# Redesigning a minibinder against FabR

The target was FabR, a bacterial helix-turn-helix transcriptional repressor. Its site was a long, mostly helical surface, with aliphatic and aromatic side chains flanked by charged ones. All structures and effects on binding described here came from prediction, not from the bench.

Target sequence: FYRHFAELDELGLALVDEGGVALRQLMRQARKRIARNGSAISTSVDTFMEYLGNNSNLFRLMLRESTGVSKPFRTAIKAEIDHFVTELAADLARIADEENRPLSDSKLVADAMVTLVFNQGAEALDATPPEKEALKDKLKTELRMILVGSRTIARHKR

Starting binder, 63 residues: MKKISKKEIIEELKKLAEKFEKEVEEIKKNGSGSSEFVLLLYLLKPPVFFLKVIIKLLEKEDD

The binder's second helix made most of the contacts. Each trial changed two binder residues in the baseline, the best design up to that point.

## Trial 1: E23L and L44V

Binder E23 touched target M27 and formed a salt bridge with R31; binder L44 touched target A30 and T47. The changes were expected to reduce affinity sharply. No reliable complex emerged, perhaps because leucine cannot pair with arginine and valine has less reach.

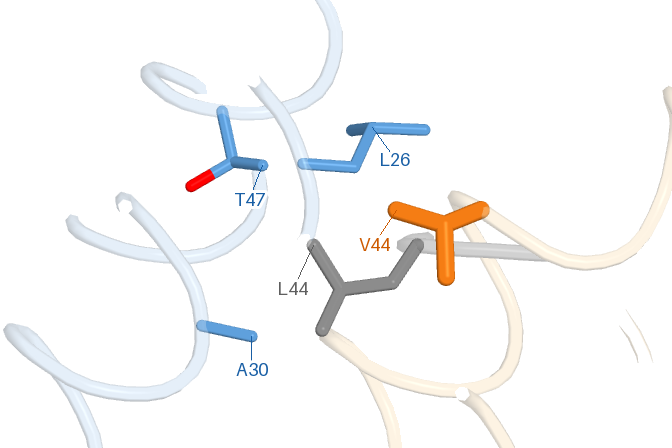
L44V near target L26, A30 and T47, with the old side chain gray, the new orange and target residues blue. Here and below, any dashes link polar atoms that lie close in one sampled model; a bond that most other predictions lack is treated as absent in the text.

## Trial 2: V38P and F49R

Binder V38 rested on target D91, L92 and I95, and binder F49 on target E80 and I81. A steep loss of affinity was predicted, with the binder's placement uncertain. Proline may have distorted the helix, or arginine may have suited the partly nonpolar patch poorly.

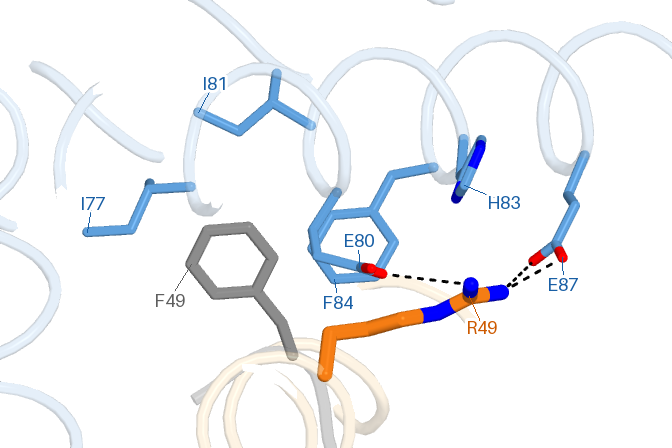
F49R near target E80, I81 and F84.

## Trial 3: E36D and V38A

Binder E36 bridged to target R101 and R151 and touched I41 and L147; binder V38 lay against target L92 and I95. Expected affinity fell heavily, and no dependable pose formed. Shortening both side chains plausibly cost reach and packing.

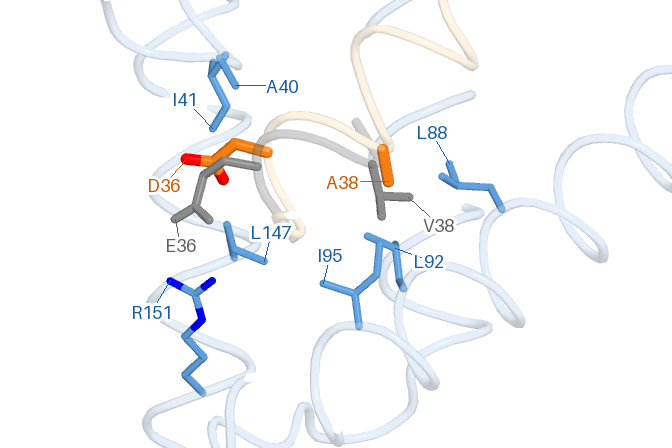
E36D and V38A near target I41, L92, I95 and R151.

## Trial 4: F37D and Y42F

Binder F37 only grazed target A40. Binder Y42 lay against target F84 and L88 and hydrogen-bonded to D91 and the E87 backbone. The pair was expected to reduce affinity greatly. Binder D37 remained peripheral, while F42 kept only the nonpolar contacts, suggesting that the tyrosine hydroxyl mattered.

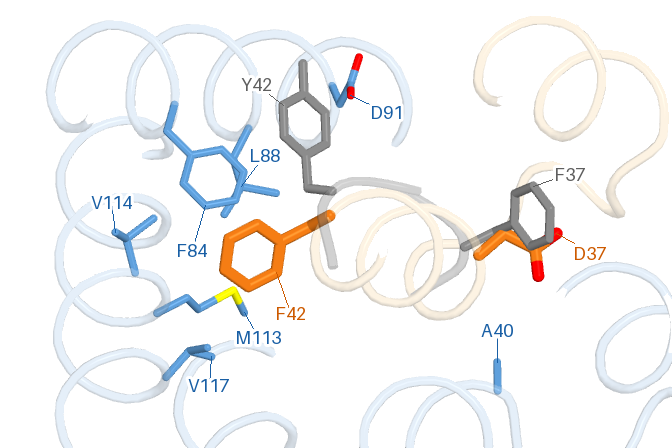
Y42F and F37D near target A40, F84, L88 and D91.

## Trial 5: L39V and K45R

Binder L39 contacted target M113 and L143, and binder K45 contacted target F84. These changes were expected to enhance affinity and became the baseline. Binder V39 settled against target I41 and M113, while R45 kept its contact and added a salt bridge to target E87. Either the repacking or the charge pair could have helped.

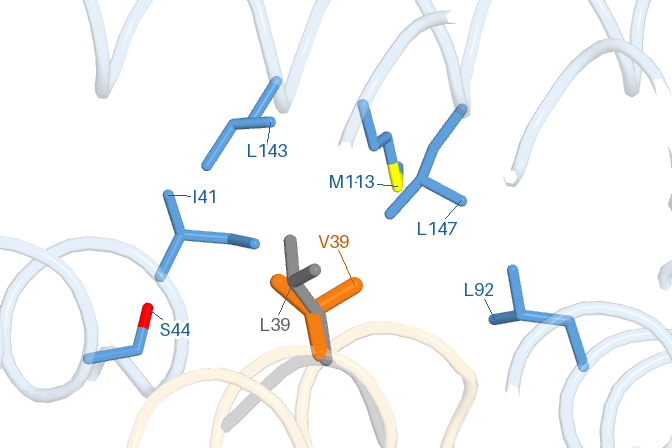
L39V near target I41, M113 and L143.

## Trial 6: F50I and L58K

Binder F50 nestled among target Y51, L58, F59 and M62; binder L58 touched target L8. Predicted affinity dropped substantially. Binder I50 reached only target L58 and M62, and K58 exchanged its nonpolar contact for a salt bridge to target D9. That bridge apparently could not offset the lost packing.

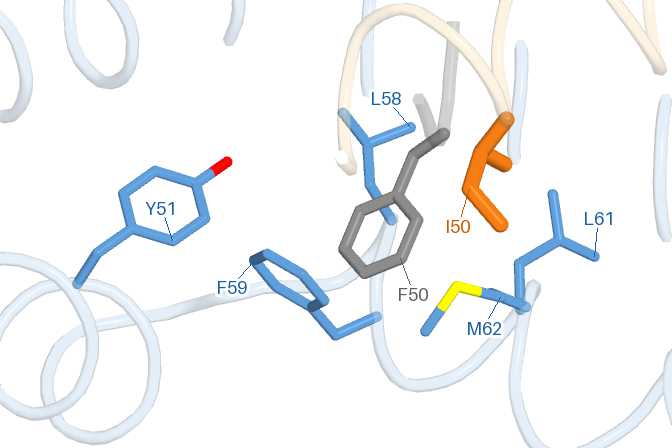
F50I near target Y51, L58, F59 and M62.

## Trial 7: F37E and F49Y

Binder F37 brushed target A40, and binder F49 met target E80 and I81. The changes were expected to reduce affinity severely. No credible pose was available to show whether the added charge or the hydroxyl was responsible.

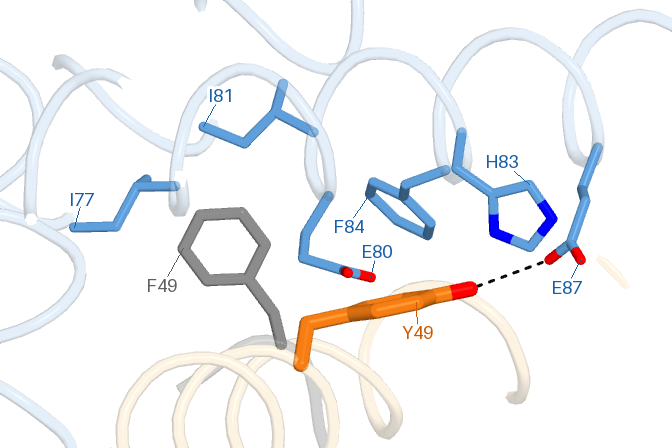
F49Y near target E80, I81 and F84.

## Trial 8: L44E and K52R

Binder L44 sat on target A30 and T47, and binder K52 on target E80. Expected affinity declined. Binder R52 added a salt bridge to target E87, but E44 scarcely reached target A30. Glutamate was probably a poor substitute for leucine's packing.

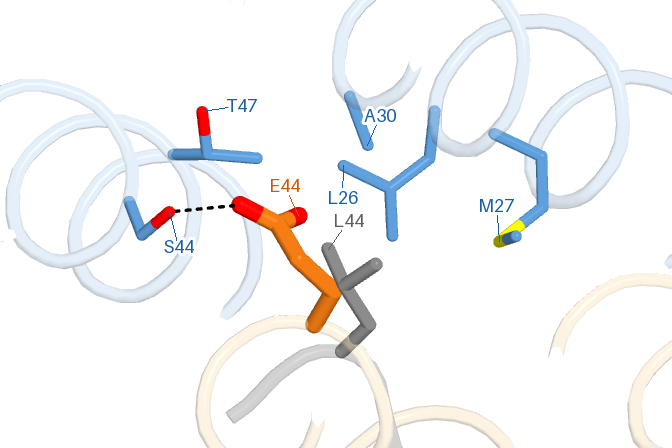
L44E near target A30 and T47.

## Trial 9: L16V and F49L

Binder L16 touched target G19 and L23, and binder F49 touched target E80 and I81. Affinity was expected to stay about the same, so the baseline stood. Binder V16 made only glancing contacts, while L49 kept both partners and added target F84. An aromatic ring seemed dispensable there.

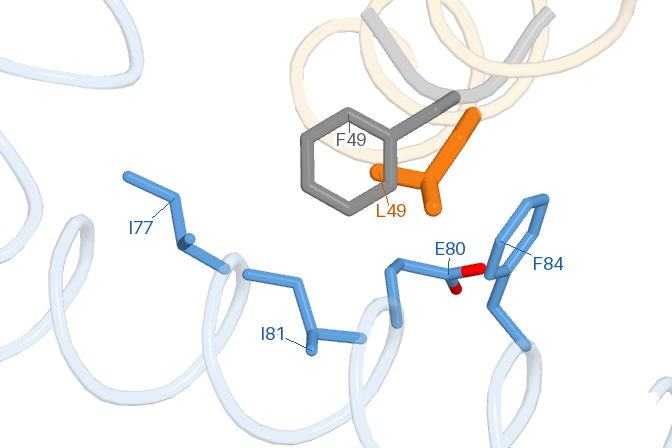
F49L near target E80, I81 and F84.

## Trial 10: L44A and K52R

Binder L44 again started against target A30 and T47, and K52 against target E80. A large reduction in affinity was predicted. Both replacements made only faint contacts. With K52R shared, the comparison with trial 8 suggested that alanine suited binder position 44 even less than glutamate, perhaps because it left more space empty.

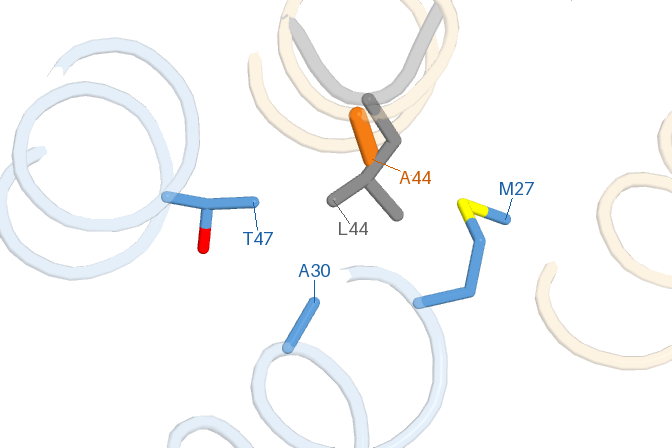
L44A near target M27, A30 and T47.

## Trial 11: G33M and L43I

Binder G33, in a loop, skimmed target I95 and E99; binder L43 contacted target S44, F48 and V117. The pair was expected to reduce affinity. Binder M33 gained packing against target I95, but I43 lost target V117. Isoleucine's branching or the loss of glycine's flexibility may have been responsible.

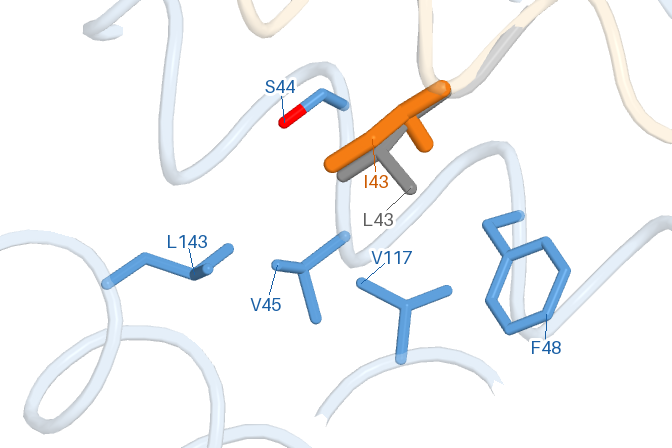
L43I near target S44, F48 and V117.

## Trial 12: E23L and L40V

Binder E23 held target R31 through a salt bridge and a backbone hydrogen bond; binder L40 lay among target I34, A40, T43 and S44. Predicted affinity plunged, leaving no trustworthy complex. As in trial 1, removing the charge coincided with shortening a leucine, so neither could be singled out.

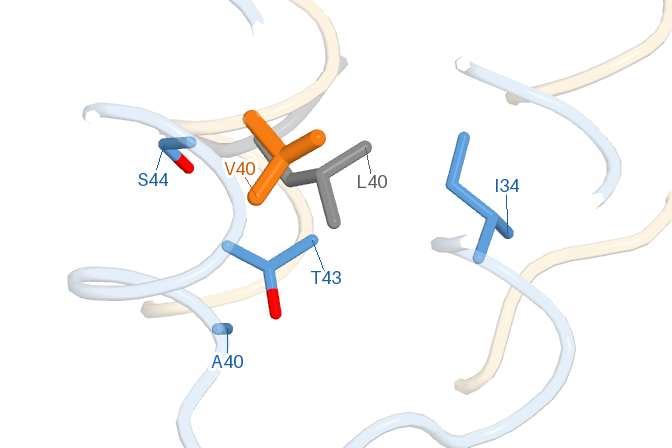
L40V near target I34, A40, T43 and S44.

## Trial 13: K6R and P46L

Binder K6 hardly reached target D9, and binder P46 touched target F48. Together the changes were expected to enhance affinity, and both joined the baseline. Binder R6 formed a salt bridge with target D9, while L46 spanned target F48, F84 and F118. Leucine likely filled this aromatic pocket better, although the bridge could also have contributed.

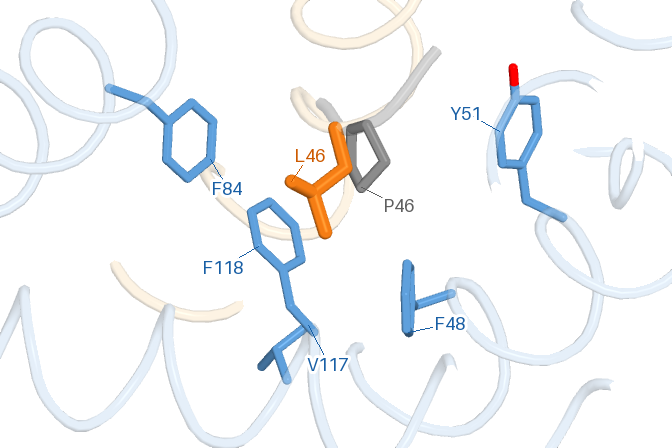
P46L near target F48, F84 and F118.

## Trial 14: I4F and I9T

Binder I4 touched target L13, and binder I9 touched target G12. Expected affinity was essentially unchanged, and neither change was kept. Binder F4 added target V16, while T9 retained its contact, suggesting a tolerant edge of the interface.

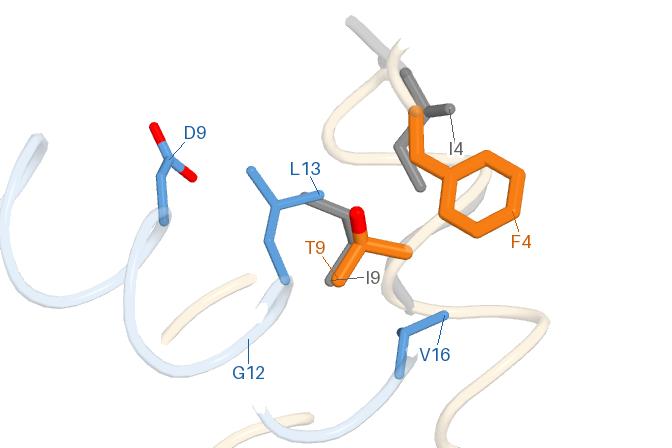
I9T and I4F near target G12, L13 and V16.

## Trial 15: E36L and Y42P

Binder E36 paired with target R101 and R151, and binder Y42 hydrogen-bonded to target E87 and D91. This combination was expected to reduce affinity drastically. Binder L36 had no stable contact, and P42 retained only target L88. Two polar anchors had gone, and proline may also have strained the helix.

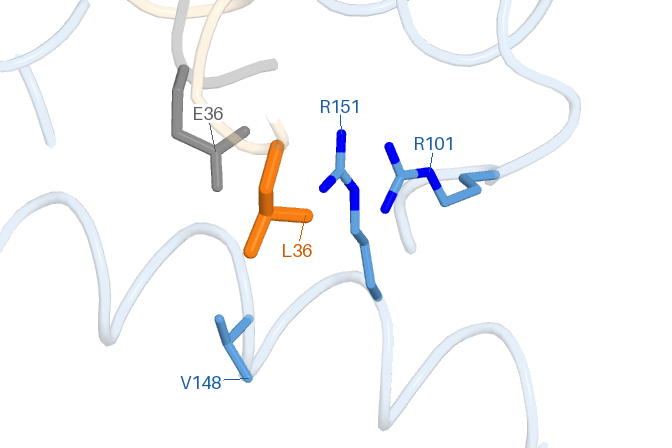
E36L near target R101 and R151, with the old binder superimposed on the new pose.

## Trial 16: F50L and K60I

Binder F50 contacted target Y51, L58, F59 and M62, and binder K60 contacted target P72. An enhancement of affinity was predicted, making this the baseline. Binder L50 lost target Y51 but, unlike the earlier isoleucine, kept F59. Binder I60 touched target P72 and F73. Leucine's shape may have sufficed while isoleucine extended the nonpolar interface.

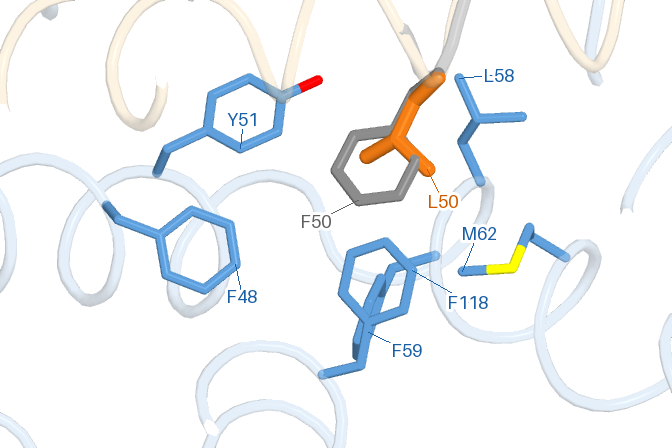
F50L near target Y51, L58, F59 and M62.

## Trial 17: V38S and L50M

Binder V38 leaned on target D91, L92 and I95, and binder L50 on target L58, F59 and M62. Expected affinity fell steeply. Binder M50 kept those partners and regained target Y51, whereas S38 largely lost contact and binder Y42 lost its hydrogen bond to target D91. The small, polar serine seemed the likelier cause.

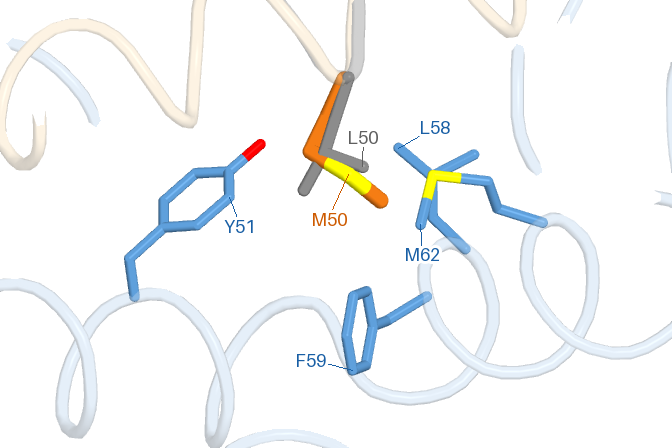
L50M near target Y51, L58, F59 and M62.

## The final design

The best design came from trial 16 and carried K6R, L39V, K45R, P46L, F50L and K60I. It had a confidently modelled interface and was expected to enhance affinity greatly over the start.

Final sequence: MKKISRKEIIEELKKLAEKFEKEVEEIKKNGSGSSEFVVLLYLLRLPVFLLKVIIKLLEIEDD

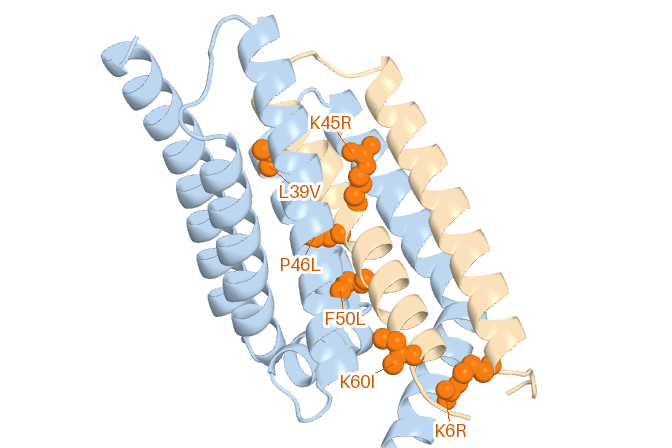
The final complex, with the target pale blue, the binder pale orange and changed side chains as orange spheres.

## What FabR wants from a binder

Because changes came in pairs, preferences at single positions remained inferences. The predictions favored a nonpolar face along the binder's second helix: valine at 38 and 39, and leucine at 40, 43 and 44. They also favored leucine at 46 among target F48, F84 and F118, leucine at 50 against target F59 and M62, and isoleucine at 60 beside target P72 and F73. Binder position 49 accepted phenylalanine or leucine.

The favored polar anchors were binder E23 with target R31, binder E36 with target R101 and R151, and binder Y42 with target D91 and the E87 backbone. Arginines at binder positions 6 and 45 accompanied predicted gains, although the latter's salt bridge was absent from the final model.

The predictions argued against removing those anchors, shrinking binder residues 38, 40 or 44, introducing proline at 38 or 42, placing an acid at 37, or trading nonpolar packing for charge.